# Fitting a minibinder to a DUF86 domain-containing protein

How does a small protein cover nonpolar surface when charged groups lie all around it? This site on a bacterial DUF86 domain-containing protein poses that problem, with alanine, glycine and aromatic side chains set among arginines, lysines and carboxylates.

Target sequence: MTQNDYIQNLANDLDLLEKSLSWLQRSYVICQRFGNREEYSADQFDAIEALTSRYARTSDILIQKIFRSIDKVELEDQGTMLDVVNRADKRGLFESIDEIRGIRDLRNKIAHEYSKEDLERLFEDVMRFTPRIHAIAGSVFAYCSRFGITRKEKA

Starting minibinder, 80 residues: MSKEEKKKLFEEAEKVQIEVYELYLELRKQGKVDDELRALASEAFTIFALMFIMGVDNLDAETLKKKIKKFEEVLKKQKQ

Co-folded model of the target and the binder:
Amino acid sequence: MTQNDYIQNLANDLDLLEKSLSWLQRSYVICQRFGNREEYSADQFDAIEALTSRYARTSDILIQKIFRSIDKVELEDQGTMLDVVNRADKRGLFESIDEIRGIRDLRNKIAHEYSKEDLERLFEDVMRFTPRIHAIAGSVFAYCSRFGITRKEKA
Amino acid sequence: MSKEEKKKLFEEAEKVQIEVYELYLELRKQGKVDDELRALASEAFTIFALMFIMGVDNLDAETLKKKIKKFEEVLKKQKQ
């Protein structure tokens, strides 16, 4: 593959990220309206499950796919996940490695959720971390402009 | 807002967000990022992502223009 091929792959991956972010944001706004945490209806729990699923998908696209795709464009695609995260850190794509660890830990908890009580705890965490996903995505879009990849305004 | 006005606002916002990111990255390499700059950069990155997700129509245009002007002022100050 040439560098232009990697740049095109990165552009495609950024389109996927944008689409996933749009679904996550839709769920985030819906779930923000629930307010108090006394009790949730069945429909509200369905919305929270969608939120947590969309958070997990978006975090995987961002950390597993986007960070690696940037590495490939820069011809630095070897090493462990820690190496990938360290390169993304040097690119200023997030505030700290602890932030990425927190995002990944929450994603892993979502994969193992089994109860209503677990879902309520996950909801609090997902609502807290989703704004961090927004900021990281913005950094990614800004960084990738150096490759001639720009995002188009919505019609 | 006309289609042409939206395009101009989007392009202006994108330019400023990229400049904020590049300055942030440069200052970070120098160890010169304090909490105030970090918060400003985080706000800028969040707005940029939301522009793509929601479009500039769903953002308050007057508020966005104020934020763009503020970011430009910070950029000018930090480059000196």
């Amino acid at each position: 593959m040439t560098q232009n091929d990697y740049i095109q792959n990165l552009a495609n991956d950024l389109d996927l990220l944008e689409k996933s972010l749009s679904w996550l944001q839709r769920s985030y706004v819906i779930c923000q309206r629930f307010g108090n945490r006394e009790e949730y209806s069945a429909d509200q729990f369905d919305a929270i499950e969608a939120l947590t699923s969309r958070y997990a998908r978006t975090s995987d696209i961002l950390i597993q796919k986007i960070f690696r795709s940037i590495d490939k464009v820069e011809l630095e695609d070897q090493g462990t996940m820690l190496d990938v995260v360290n390169r993304a850190d040097k690119r200023g794509l997030f505030e700290s490695i602890d932030e990425i660890r927190g995002i990944r830990d929450l994603r892993n908890k979502i994969a193992h959720e089994y109860s209503k009580e677990d879902l309520e705890r996950l909801f609090e965490d997902v609502m807290r971390f989703t704004p961090r996903i927004h900021a990281i995505a913005g950094s990614v879009f800004a960084y990738c402009s150096r490759f001639g990849i720009t995002r188009k305004e919505k019609a | 807002m006309s289609k042409e006005e939206k395009k101009k606002l989007f392009e202006e916002a994108e330019k400023v967000q990229i400049e904020v990111y590049e300055l942030y990255l440069e200052l970070r390499k120098q160890g010169k990022v304090d909490d105030e700059l970090r918060a400003l950069a985080s706000e800028a990155f969040t707005i940029f992502a939301l522009m793509f997700i929601m479009g500039v129509d769903n953002l308050d245009a007057e508020t966005l223009k104020k934020k763009i002007k503020k970011f430009e002022e910070v950029l000018k100050k930090q480059k000196q």

Every structure and effect described here was computed by a predictive model, and none was measured. Each step made one change to the best design so far, the incumbent, and was compared with it.

## Step 1: E22->W

Predicted effect on affinity of E22->W: strongly detrimental. On the binder's first helix, E22 had formed a salt bridge with the target's R146. Tryptophan brought bulk without the complementary charge, which may explain why the model could no longer place the binder reliably.

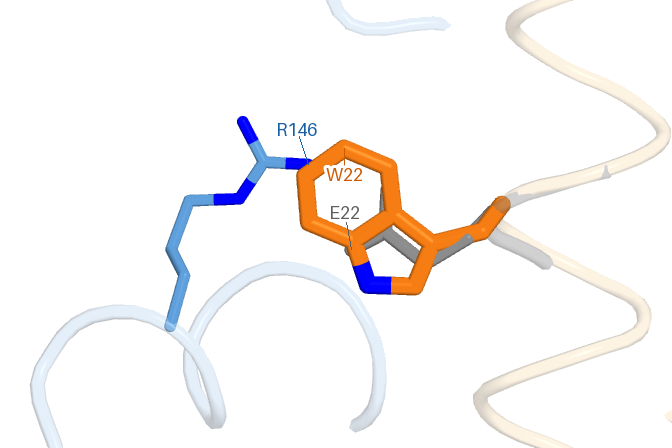
E22->W overlaid on the earlier pose near R146, with the old side chain gray, the new one orange and target residues blue. Here and below, any dashes link polar atoms that lie close in one sampled model; the text goes by what most predictions agree on, which may be fewer bonds.

## Step 2: S42->K

The S42->K variant seemed, in the model, to bind far less strongly than the incumbent. S42, on the second helix, had hydrogen-bonded to the target's R132. Lysine found no stable partner, the binder shifted, and its F48 lost hold of target residues G138, F141 and A142. A long cation was probably a poor neighbour for arginine.

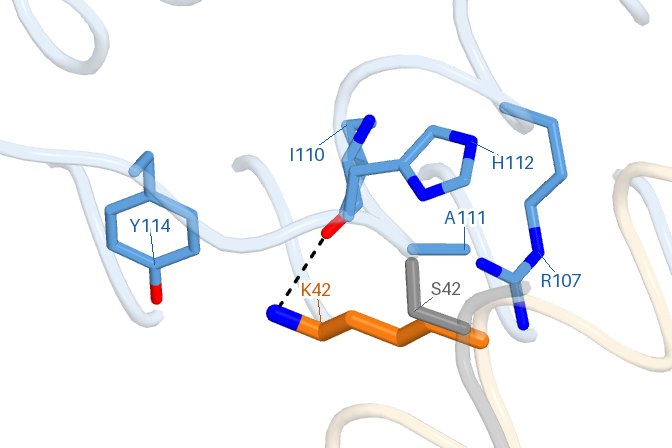
S42->K, with the old binder overlaid on the new pose, near target residues R107, I110, A111, H112 and Y114.

## Step 3: F45->R

One would expect the F45->R variant to bind much more weakly than the incumbent. F45, on the second helix, had rested against the target's A135, G138 and S139. Arginine kept those contacts, adding a hydrogen bond to S139 and a salt bridge to the target's E95, but it also approached the target's R132. Repulsion and the cost of burying a large charged group plausibly outweighed the new bonds.

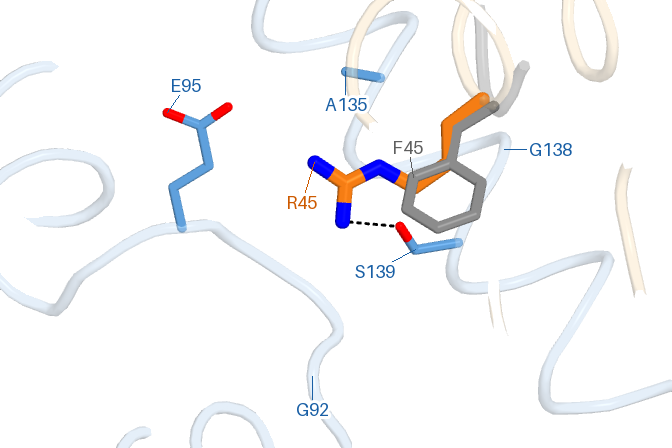
F45->R among target residues G92, E95, A135, G138 and S139.

## Step 4: I53->K

Per the model, I53->K probably impaired recognition of the target severely. I53, on the second helix, had nestled against target residues L21, S22 and Q25, with a backbone hydrogen bond to K154. Lysine left no trustworthy binding mode, suggesting that this uncharged patch preferred a hydrophobic side chain.

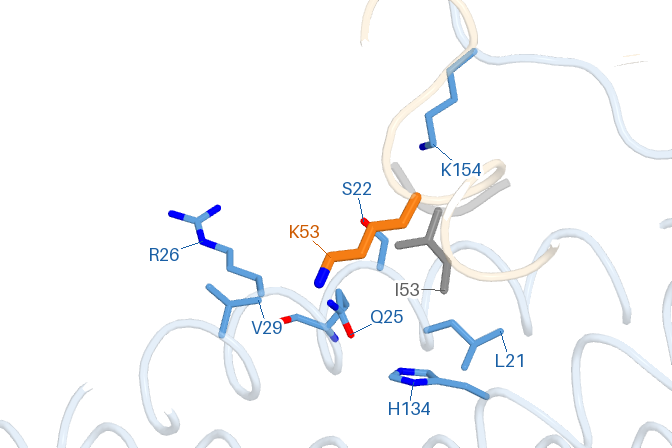
I53->K overlaid on the earlier pose, near target residues including L21, S22, Q25 and K154.

## Step 5: F45->Y

With F45->Y introduced, predicted affinity fell sharply. The binder's position became uncertain, although the change added only a hydroxyl. Perhaps the spot against the target's A135, G138 and S139 had no room for anything longer than phenylalanine.

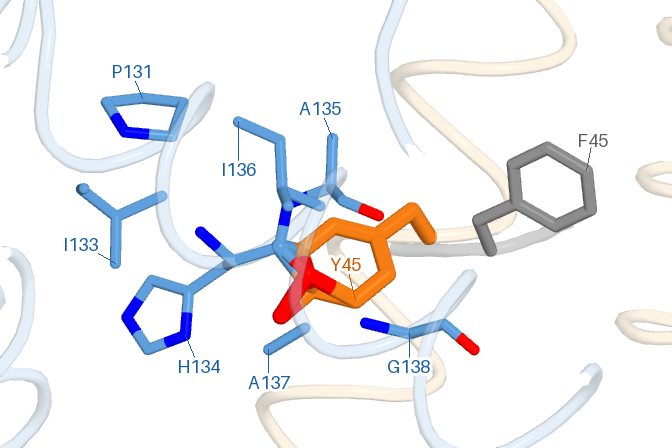
F45->Y beside the target stretch from P131 to G138.

## Step 6: F48->Y

The F48->Y variant was predicted to gain affinity, and it became the incumbent. On the second helix, tyrosine covered the same target residues as phenylalanine: G138, F141 and A142. Elsewhere, the binder's L50 reached the target's H134, and the binder's M54 reached Q25. The hydroxyl had no identified partner, so the benefit may have come from a subtly better seating of the helix.

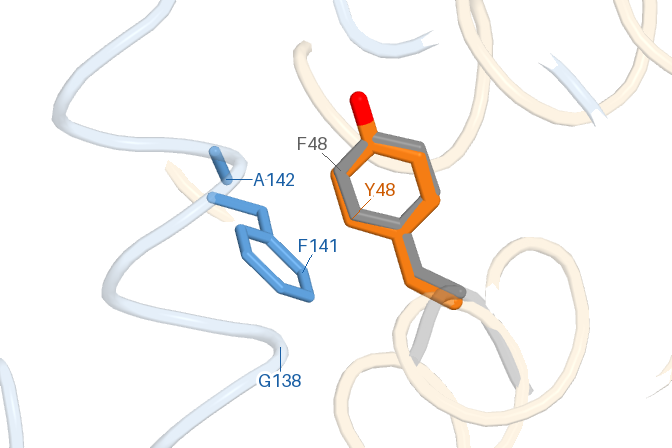
F48->Y against target residues G138, F141 and A142.

## Step 7: Y21->H

Expected effect on affinity of Y21->H: highly detrimental. Y21, on the first helix, had hydrogen-bonded to the backbone of the target's R91 and lain against S139, A142 and Y143. Histidine preserved all of this, but the neighbouring binder residue E22 lost its salt bridge to the target's R146. That loss may have contributed, since the contacts at position 21 itself offered no explanation.

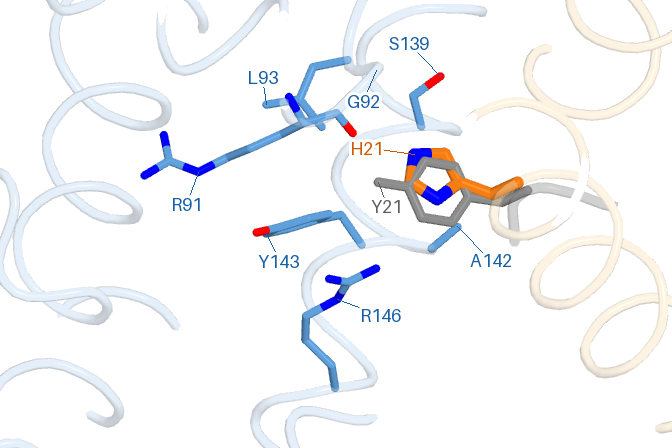
Y21->H near target residues including R91, S139, A142, Y143 and R146.

## Step 8: L50->P

The modelled L50->P variant appeared to bind far less strongly than the incumbent. L50 had touched the target's Q25 and H134, whereas proline yielded no dependable complex. Proline cannot donate a backbone hydrogen bond, so it likely distorted the second helix, which carried much of the interface.

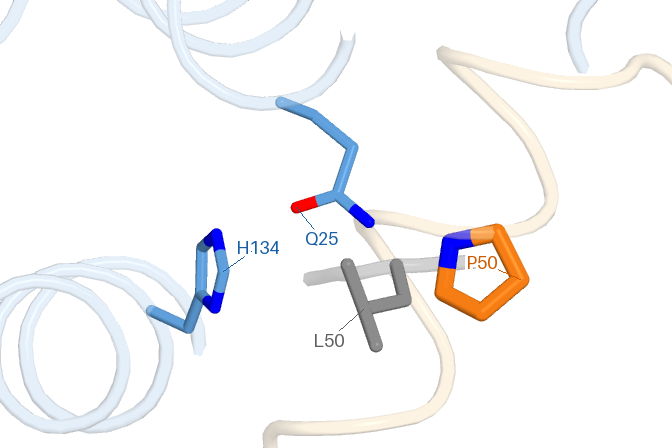
L50->P overlaid on the earlier pose beside target residues Q25 and H134.

## Step 9: M54->S

One would expect the M54->S variant to bind about as tightly as the incumbent. Methionine, late in the second helix, had leaned on the target's Q25, while serine only grazed K154. The Q25 contact was apparently dispensable, but with no gain the incumbent stayed.

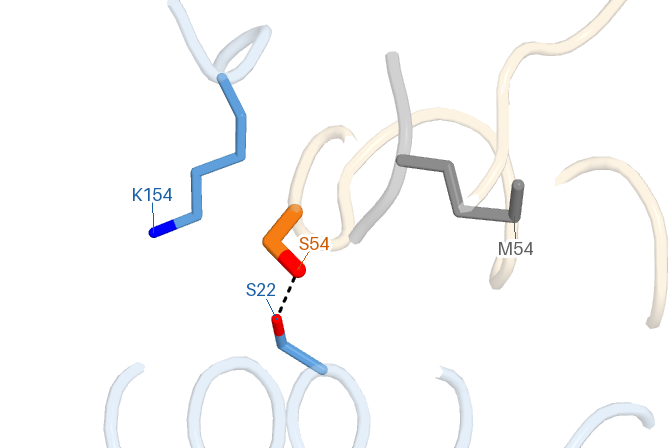
M54->S, with the old binder overlaid on the new pose, near target residues S22 and K154.

## Step 10: F52->D

According to the model, F52->D probably did serious harm to recognition. F52, on the second helix, had lain against the target's F141 and R151. Aspartate still touched F141 and made a salt bridge with R151, yet sat close to the target's E18. That pairing of like charges, together with lost nonpolar surface, likely cost more than the bridge returned.

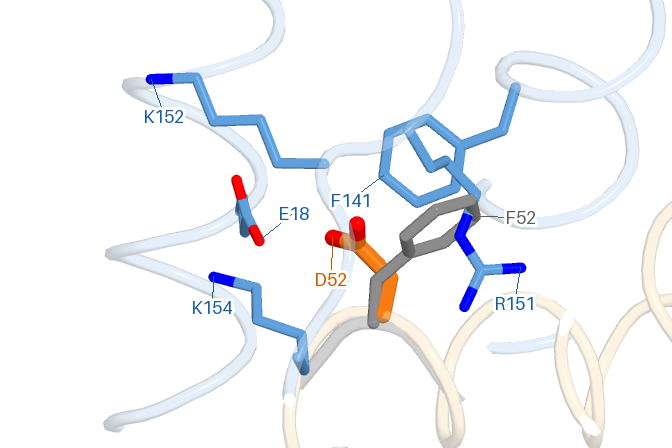
F52->D among target residues E18, F141, R151, K152 and K154.

## Step 11: F45->A

With F45->A introduced, computed affinity rose, and the change was carried forward. Alanine kept contact with the target's A135 and G138 while giving up S139. Given how arginine and tyrosine had fared, the simplest inference was crowding: a methyl group could let the binder's helix settle against these small target residues.

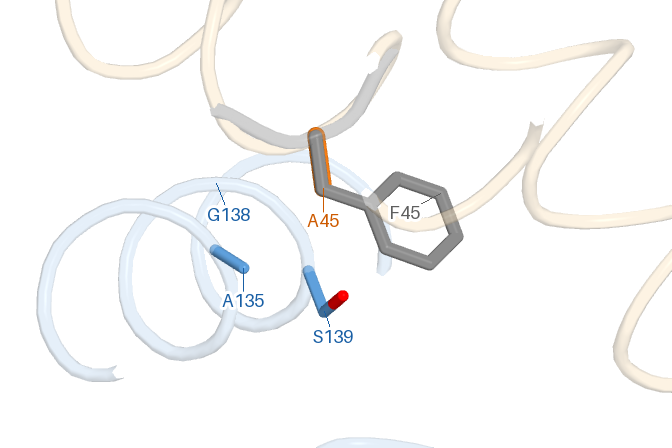
F45->A facing target residues A135, G138 and S139.

## Step 12: F52->V

The F52->V variant was expected to gain affinity, and it took over as incumbent. Phenylalanine had by now been touching the target's F141, R151 and K152. Valine met E18, F141 and R151, leaving K152 to the binder's F10, while the binder's R28 lost a hydrogen bond to the target's F94 backbone. Valine reached the same target residues as aspartate had, so being compact and uncharged was probably its advantage.

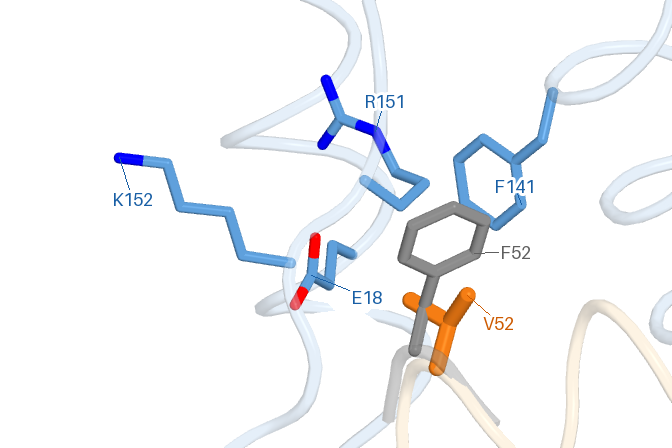
F52->V among target residues E18, F141, R151 and K152.

## Step 13: E14->R

Effect on affinity of E14->R: none expected. On the first helix, glutamate had only brushed the target's T150 and R151. Arginine rested on T150 and hydrogen-bonded to the R151 backbone. The binder's Y48 also gained contact with R151, but its V56 lost the target's E153. These shifts may have cancelled, and the change was not kept.

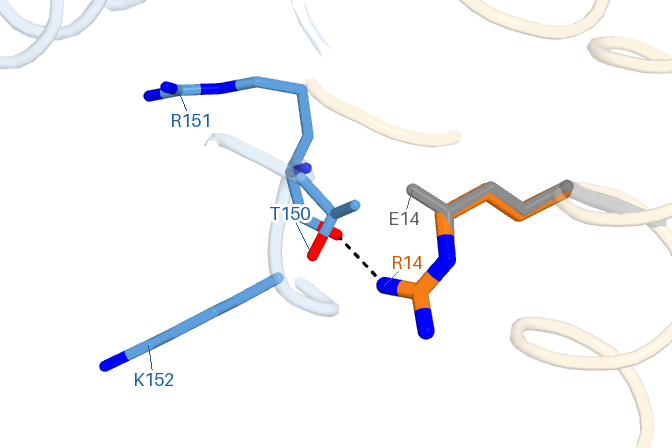
E14->R beside target residues T150, R151 and K152.

## Step 14: Y21->H

Tried again with A45 and V52 in the binder, Y21->H seemed in the model to bind about as strongly as the incumbent. Histidine kept the hydrogen bond to the target's R91 backbone and the contacts with A142 and Y143, trading S139 for G92.

The binder's Q17 gained contacts with the target's G138 and A142, and its I18 with S145, while its R28, R38 and Y48 each lost some packing. This time the E22 salt bridge was not lost. The cost of histidine apparently depended on the surrounding design, and tyrosine stayed.

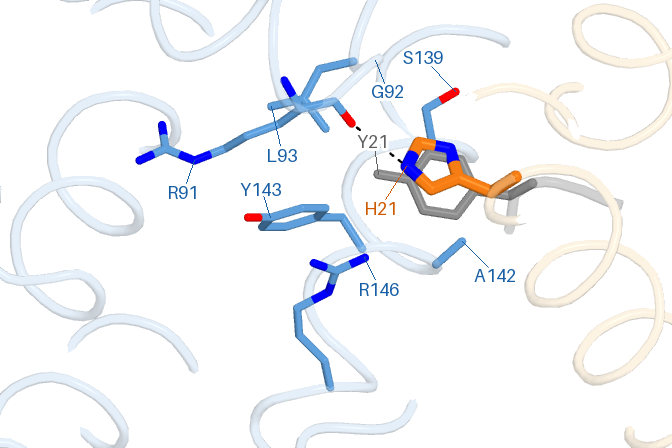
Y21->H near target residues including R91, G92, A142, Y143 and R146.

## Step 15: L23->F

One would expect the L23->F variant to bind about as tightly as the incumbent. Neither side chain at this first-helix position made lasting contact with the target, which probably explained the indifference. The binder's R28 regained its hydrogen bond to the target's F94 backbone without evident benefit, and leucine was retained.

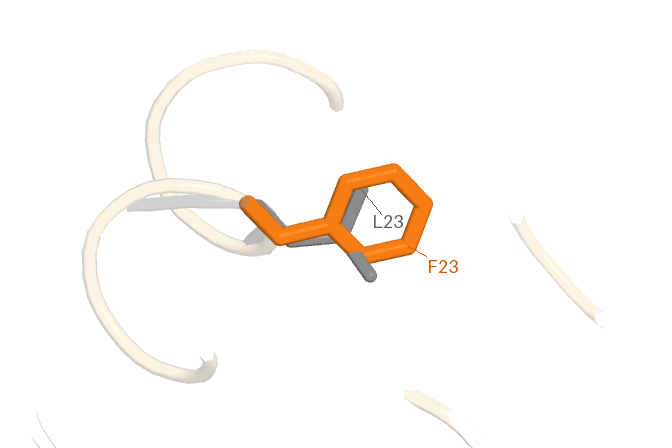
L23->F, with no target residue near enough to draw.

## Step 16: F10->Y

Per the model, F10->Y probably left recognition intact. F10, early in the first helix, had lain along the target's loop residues R151, K152 and E153. Tyrosine kept E153 and exchanged the other packing for a hydrogen bond to the R151 backbone, while the binder's V56 lost E153. It looked like an even trade, and the incumbent stood.

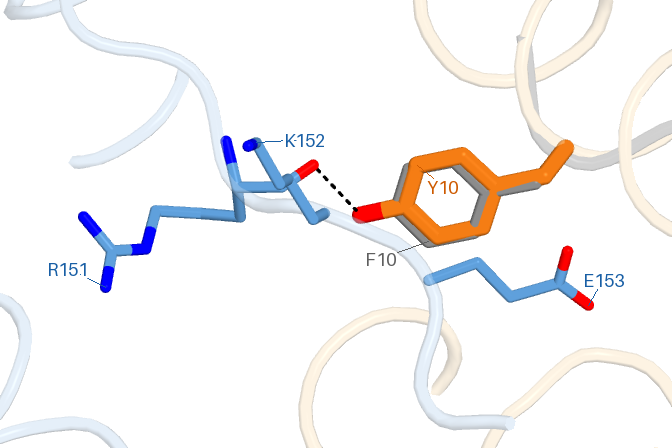
F10->Y along target residues R151, K152 and E153.

## Step 17: I53->E

With I53->E introduced, modelled affinity dropped steeply. Glutamate held none of isoleucine's contacts with the target's L21, S22 and Q25. The binder moved, and its Y48, A49 and V56 lost their respective contacts with target residues A142, A137 and E153. Both charge signs had now fared badly here, pointing to a need for nonpolar packing.

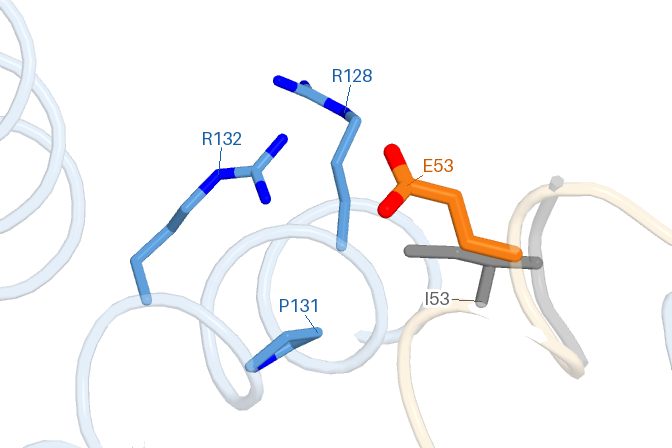
I53->E, with the old binder overlaid on the new pose, near target residues R128, P131 and R132.

## Step 18: M54->I

The M54->I variant was predicted to keep roughly the incumbent's affinity. Isoleucine only skimmed the target's Q25, where methionine had made fuller contact. The binder's Y48 gained the target's R151, and its V56 lost E153. As with serine, the side chain here seemed to matter little, and methionine remained.

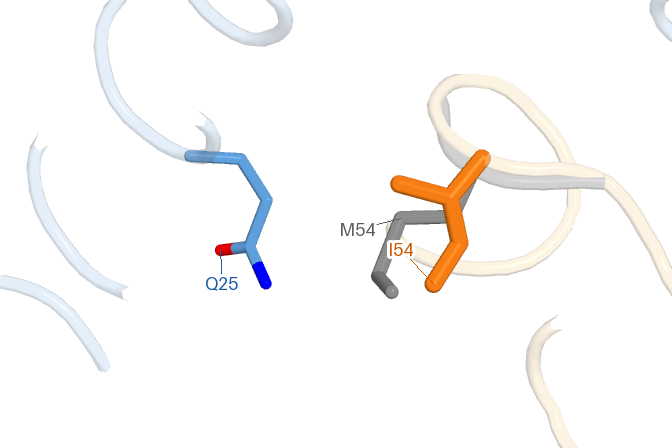
M54->I beside the target's Q25.

## What this target wants from a binder

The best design overall came from step 12 and carried F45->A/F48->Y/F52->V. Its interface was modelled with confidence, and it was predicted to bind far better than the start.

Final sequence: MSKEEKKKLFEEAEKVQIEVYELYLELRKQGKVDDELRALASEAATIYALMVIMGVDNLDAETLKKKIKKFEEVLKKQKQ

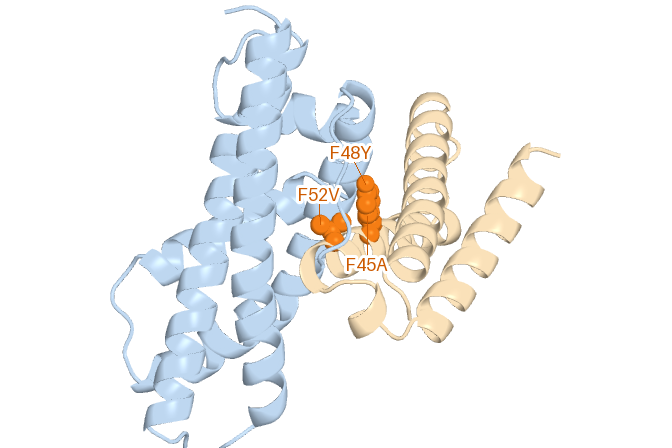
The whole final complex, with the target pale blue, the binder pale orange and side chains that differ from the start as orange spheres.

The predictions favored a closely fitted, uncharged face on the binder's second helix. That meant alanine at 45 against the target's A135 and G138, tyrosine at 48 over F141 and A142, compact valine at 52 beside E18 and F141, and hydrophobic isoleucine at 53 against L21, S22 and Q25.

Around that face, they favored keeping the binder's acidic E22 opposite the target's R146 and its small, polar S42 opposite R132. Tyrosine at binder position 21, bonded to the target's R91 backbone, was safer than histidine. The binder's R28 paired with the target's D89 in both the starting and final designs, but was never itself changed. Binder positions 10, 14, 23 and 54 tolerated the changes tried.

The predictions argued against bulk at binder position 45, proline within the second helix, and the charges tried at 42, 45, 52 and 53, even where those made a new salt bridge.